Interviewer: The target is the bacterial zinc-dependent sulfurtransferase SufU: MIDETFYEYLISRYKNLRNKGKIENADIVYEEGNPSCGDMIKIYVKLSEDKNVIEDVKFEGKGCTISQVSADILADMVKGKKIEEAKKLDKKEFISELGIELSPIRIKCALLAYKVFKMGAYGIKIDDEKI

The starting binder is a nanobody, numbered sequentially along its chain: QVQLQESGGGLVQPGGSLRLSCAASGDVPPPNIMGWYRQSPGKQRELVATITKGGLEYHVYSVKGRFTISRENAKNAWYLQMNSLKPEDTGVYYCHAPLSINNFSWGQGTQVTVSS

Folding the sequences together gives this model.
Amino acid sequence: MIDETFYEYLISRYKNLRNKGKIENADIVYEEGNPSCGDMIKIYVKLSEDKNVIEDVKFEGKGCTISQVSADILADMVKGKKIEEAKKLDKKEFISELGIELSPIRIKCALLAYKVFKMGAYGIKIDDEKI
Amino acid sequence: QVQLQESGGGLVQPGGSLRLSCAASGDVPPPNIMGWYRQSPGKQRELVATITKGGLEYHVYSVKGRFTISRENAKNAWYLQMNSLKPEDTGVYYCHAPLSINNFSWGQGTQVTVSS
């Protein structure tokens, strides 16, 4: 059950999205929508010159508060990591960092940025059921 | 509800530092996310910073680079190191666990006053 303090946190975080924006010369740019709720997230990843480390992550998007806050959290989680390690980010680990117990539909909204990042980083399409 | 007690506030000159502490009463699991909030005079309460149980930090733009949130999971304690304080940082600071299943209540807060 989602309570009042959860909505307070989401709204507070949503008003202070740190990673929203574009990266001009990003090494990875990928975009995906969520047909279930009409959300869209586009992720920009800038790598170090040797392409080993994630230097910056930004996102643009439209949709629910959950999908955008989740994208902002994902960006914070992967900044500074080696790209090969970040690509292996586990779905359960990501959901745990959100600290949120979500309904099945809201989980899909929360995982949109995760899906976009994984698909962009691996260069392959990932089935929603496998995320 | 779990009781939270904030401490470490005070009167400080611009450019000064304070370290706020927050402790939870009782033998409860550490929350997945803990946050510091503040309420400035005449304004609504706003988020300042959060930290996850795994140590992932988030600071709002107005305090990034000046404030550092931290936590000690073994003690169920959380901290906010505030450096380079400005008059606009004046307010009552609260800790709160917005996503905890134990429903941490809002405490009384600790007053921070930054003035000449």

Designer: Every structure and outcome we discuss is computed, and none is measured.

Interviewer: The first candidate is Y58→T. In the binder's CDR2, Y58 lies against target R13, N16 and R18 and hydrogen-bonds to the N16 backbone. Weaker or stronger with threonine?

Designer: Much weaker, by prediction. No reliable binding pose emerges. Threonine keeps a hydroxyl, but is probably too short to cover the surface the ring spans.

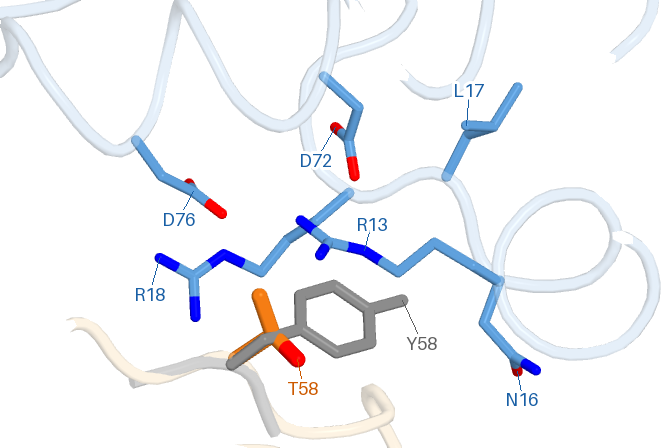
Y58→T on the earlier pose, with the old side chain gray, the new one orange, and target residues including R13, N16 and R18 blue. These views use one predicted model apiece and draw its polar contacts as dashes; only those that persist from model to model count as bonds in the text.

Interviewer: Binder T50, also in CDR2, rests against target Y9. Can you tell me whether T50→F improves or worsens binding?

Designer: It sharply worsens predicted binding, and the nanobody cannot be placed with confidence. My inference is that a phenyl ring overfills the space beside target Y9.

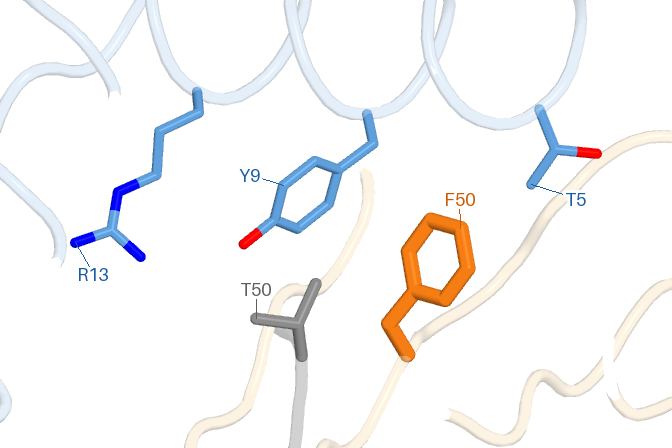
T50→F with target T5, Y9 and R13.

Interviewer: Next is L56→D + P98→I + L99→Y. Binder L56 touches target D76 and M77. In CDR3, P98 touches target Y9 and makes a backbone hydrogen bond to T5, while L99 meets target F6, Y9, G99 and I100. Does the combination favour binding or disfavour it?

Designer: It strongly disfavours modelled binding, leaving no convincing pose. Aspartate could be repelled by target D76, but the three effects can't be separated here.

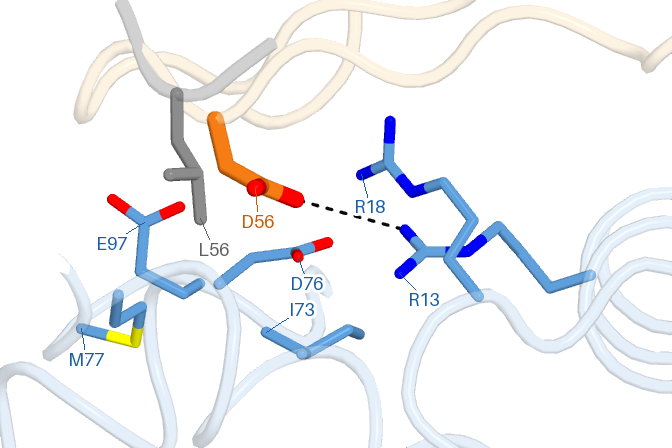
L56→D with target I73, D76 and M77.

Interviewer: Take L99→Y alone, replacing the leucine against target F6, Y9, G99 and I100. Assuming it were built, would it beat the baseline?

Designer: Probably not; they're predicted to be about even, so we keep the starting design. The tyrosine finds no lasting contact and binder P98 leaves target Y9, while binder F104 picks up target D3. The leucine seems dispensable, which suggests the previous loss involves at least one of the other edits.

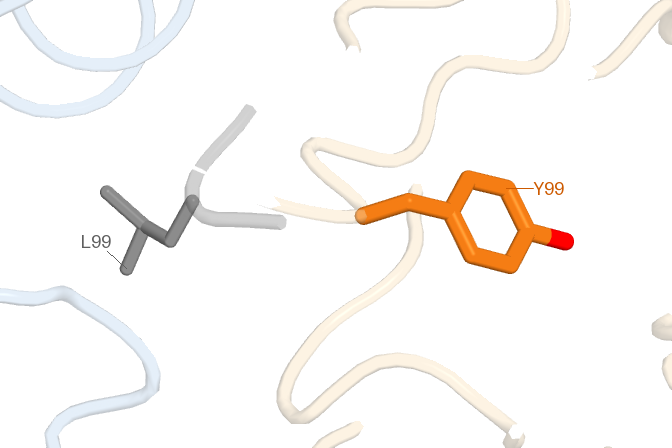
L99→Y, with the old binder laid onto the new pose.

Interviewer: Now G54→I + Y58→S + P98→E. Binder G54 only grazes target E97, Y58 covers target R13, N16 and R18, and P98 meets target T5 and Y9. Is that tolerated without loss of affinity?

Designer: No, predicted affinity falls steeply, with no trustworthy pose. Losing the ring at 58 may be enough, given the threonine result, though the other edits could contribute.

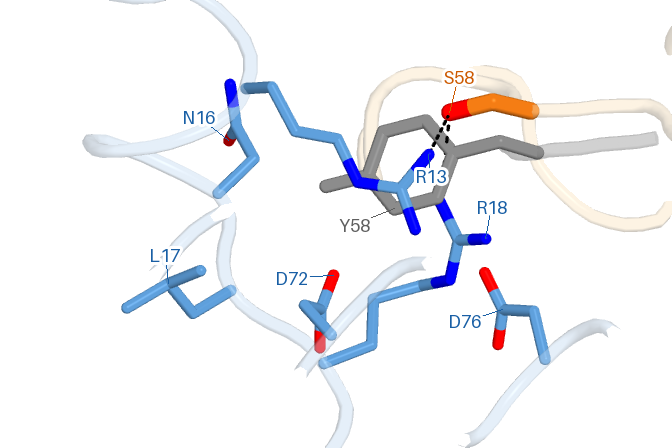
Y58→S with target R13, N16 and R18.

Interviewer: G54→L + Y58→S + N103→S replaces the same two CDR2 residues, along with binder N103, which has no regular target contact. Is this a weaker or stronger partner?

Designer: Far weaker, it appears from the prediction. Again there is no dependable pose. Serine at 58 is the shared suspect, although neither candidate isolates it.

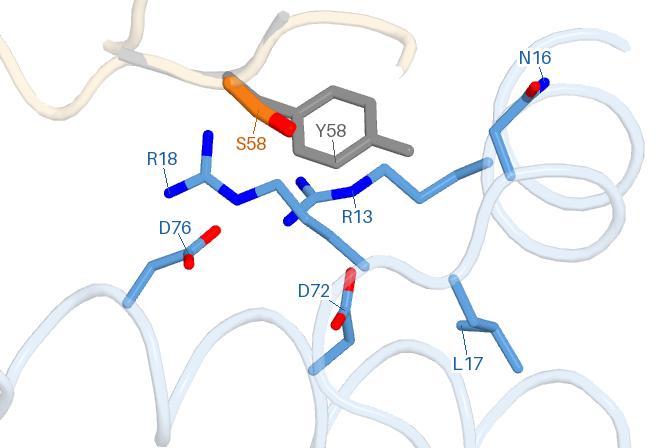
Y58→S on the earlier pose, with target R13, N16 and R18.

Interviewer: In CDR1, binder I33 sits against target Y9. Weaker or stronger: the binder with I33→M?

Designer: Stronger in the prediction, so it becomes the baseline. Methionine still meets target Y9, but the pose shifts. Binder Y37 reaches target T5, and Y58 now touches target Y9 and hydrogen-bonds to S12 instead of the N16 backbone. Binder L47 and V60 lose target S12 and N16, respectively. A flexible, unbranched side chain may let the binder settle better around the target's tyrosine.

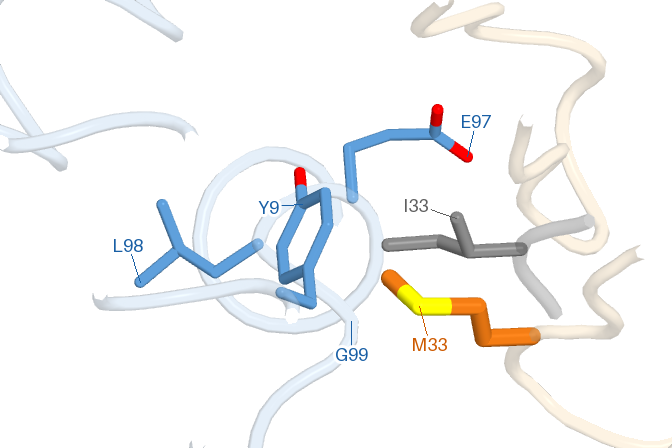
I33→M with target Y9, E97, L98 and G99.

Interviewer: On that baseline comes T52→S + G54→R + Y58→F. Binder T52 and the G54 backbone hydrogen-bond to target E97, and Y58 lies on target Y9, S12 and R13. Does this improve or worsen binding?

Designer: Neither; the prediction looks neutral, so these edits aren't kept. Binder S52 retains the hydrogen bond, R54 forms a salt bridge with target E93, and F58 lies on target R13, N16 and R18. Elsewhere, contacts form with target S12 and N16, while others with D3, T5 and Y9 disappear. Gains and losses may cancel, but the hydroxyl at binder position 58 seems unnecessary.

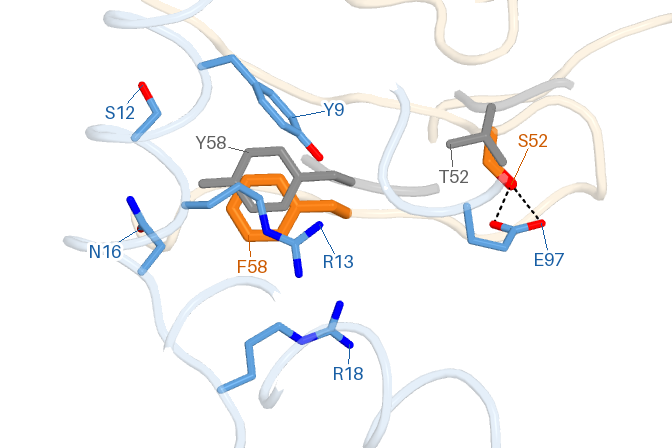
Y58→F + T52→S with target R13, N16, R18 and E97.

Interviewer: T52→R + G54→K + Y58→E replaces those same residues, facing target E97, Y9, S12 and R13. If built, would it outdo the baseline?

Designer: Probably not; it's expected to fall far short, and no clear pose is found. Opposite charges look attractive near target E97 and R13, but presumably cannot make up for the missing ring. Arginine might also crowd binder position 52.

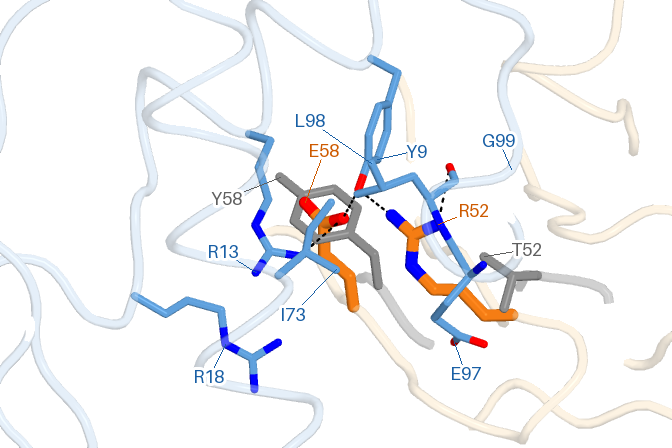
Y58→E + T52→R with target Y9, R13, R18 and E97.

Interviewer: Consider N32→V + G54→H + Y58→V. Binder N32 brushes target S96, G54 bonds to target E97, and Y58 has its contacts around target S12. Is affinity preserved?

Designer: No, the computed loss is large, and the placement is uncertain. Valine is hydrophobic but probably lacks the reach and flat face of a ring at 58. The other edits' share is unknown.

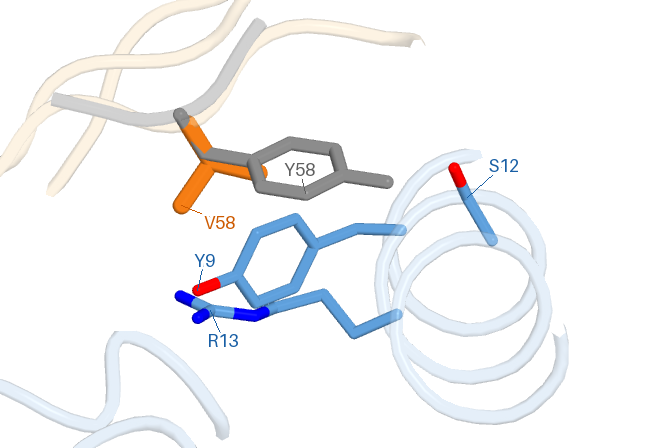
Y58→V on the earlier pose, with target Y9, S12 and R13.

Interviewer: What about Y58→F + P98→F + F104→N? Binder Y58 touches target Y9, S12 and R13, P98 touches target D3 and T5, and F104 has no consistent contact. A weaker or stronger partner?

Designer: Stronger, the prediction suggests, and all three edits join the baseline. The pose shifts, with binder F98 nestled among target T5, F6, Y9 and I100, and N104 hydrogen-bonded to target D3. Binder F58 covers target R13, N16 and R18, and binder V60 and Y61 also engage N16. Filling a largely hydrophobic patch with F98 is a plausible benefit, though no candidate isolates it.

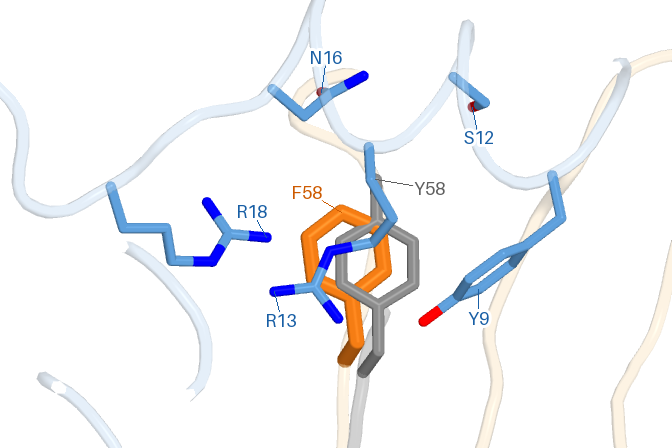
Y58→F with target Y9, S12, R13, N16 and R18.

Interviewer: In CDR1, we have P31→I + N32→R + M33→L. Binder P31 makes no stable contact, N32 skims target G99 and E101, and M33 rests on target Y9 and G99. Does this favour or disfavour binding?

Designer: It favours predicted binding and becomes the baseline. Binder L33 keeps methionine's contacts, and I31 still has no regular partner. Binder R32 hydrogen-bonds to the backbone of target I100 and lies against E101, while the G54 backbone regains its bond to target E97. Arginine's reach toward that target loop may help, but the gain belongs to the set.

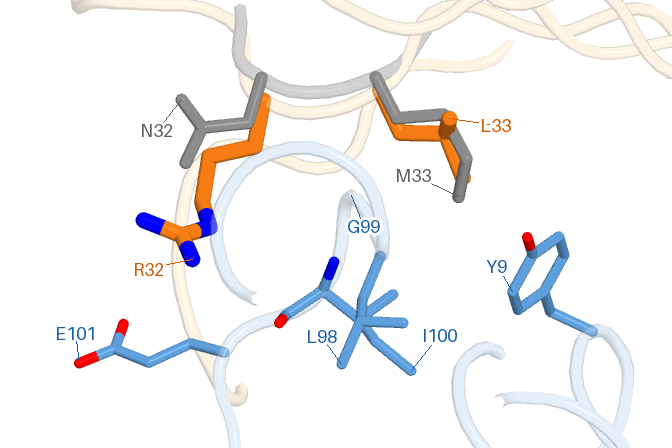
M33→L + N32→R with target Y9, G99, I100 and E101.

Interviewer: Binder S100, in CDR3, makes only glancing contact with target E101. Would S100→R, if made, beat the baseline?

Designer: Probably not; they're modelled as roughly equal, so serine stays. Arginine also just grazes target E101, forming no salt bridge, while binder R32 and I101 stop packing against it. A nearby opposite charge apparently isn't enough.

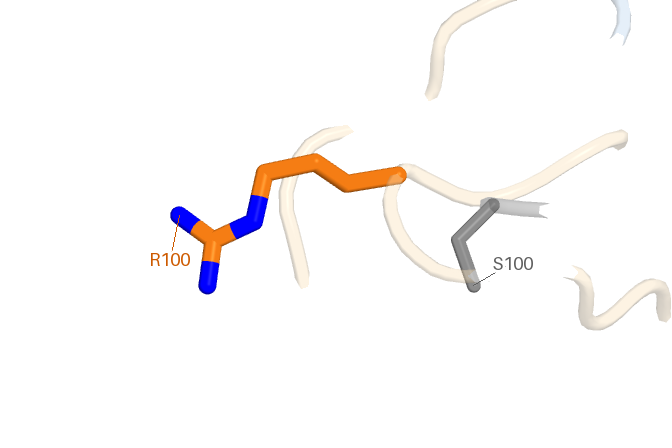
S100→R, with the old binder laid onto the new pose.

Interviewer: Then R32→N + T50→R + N104→V. Binder R32 engages target I100 and E101, T50 touches target Y9, and N104 bonds to target D3. Are these tolerated without losing affinity?

Designer: No, expected affinity drops heavily, and no credible pose remains. Two hydrogen bonds are at risk, and arginine at 50 may be too bulky, as phenylalanine seems to be.

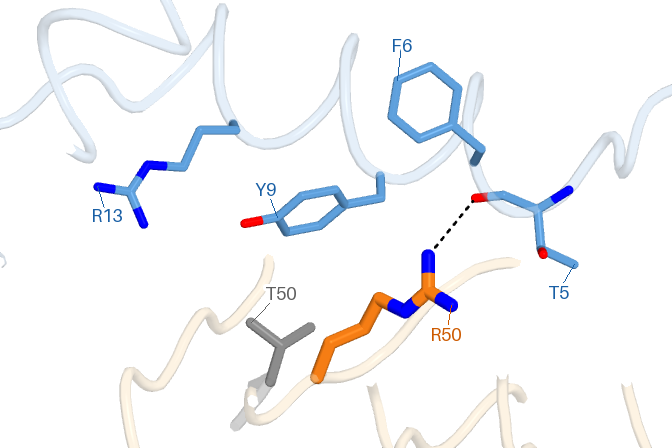
T50→R with target T5, F6, Y9 and R13.

Interviewer: Binder F58 lies across target R13, N16 and R18. Is the F58→Q candidate a weaker or stronger partner?

Designer: Much weaker, as computed, without a well-defined pose. Glutamine offers length and hydrogen bonding, but this site seems to need an aromatic face, which suits packing against arginine side chains.

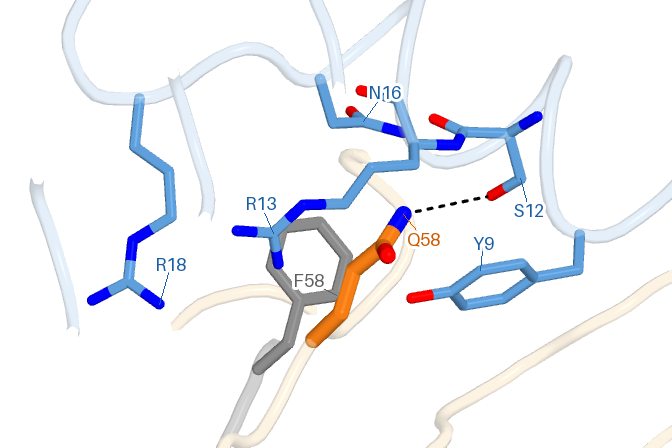
F58→Q with target R13, N16 and R18.

Interviewer: Which design comes out best overall?

Designer: The one carrying P31→I + N32→R + I33→L + Y58→F + P98→F + F104→N. Its interface is confidently modelled, and its predicted binding is far better than at the start.

Its sequence is: QVQLQESGGGLVQPGGSLRLSCAASGDVPPIRLMGWYRQSPGKQRELVATITKGGLEFHVYSVKGRFTISRENAKNAWYLQMNSLKPEDTGVYYCHAFLSINNNSWGQGTQVTVSS

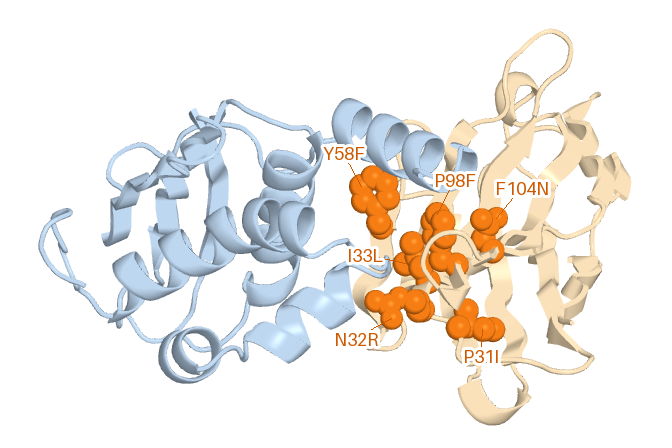
The final complex, with the target pale blue, the binder pale orange and side chains that differ from the start as orange spheres.

Interviewer: So what does this target want from a binder?

Designer: The predictions most clearly favour an aromatic ring at binder position 58, against target R13, N16 and R18. Around target Y9, they favour a small residue such as threonine at 50, and methionine or leucine at 33.

With support only from combined edits, they also favour phenylalanine at 98 for the patch around target F6 and I100, arginine at 32 for the target's I100 backbone, and asparagine at 104 for target D3. Unchanged binder residues complete the interface: R45 pairs with target E8, T52 and G54 bond to target E97, and L56 meets target D76 and M77.

The predictions argue against losing the ring at 58 or adding bulk at 50, and they give no reason to add a charge merely because its opposite lies nearby.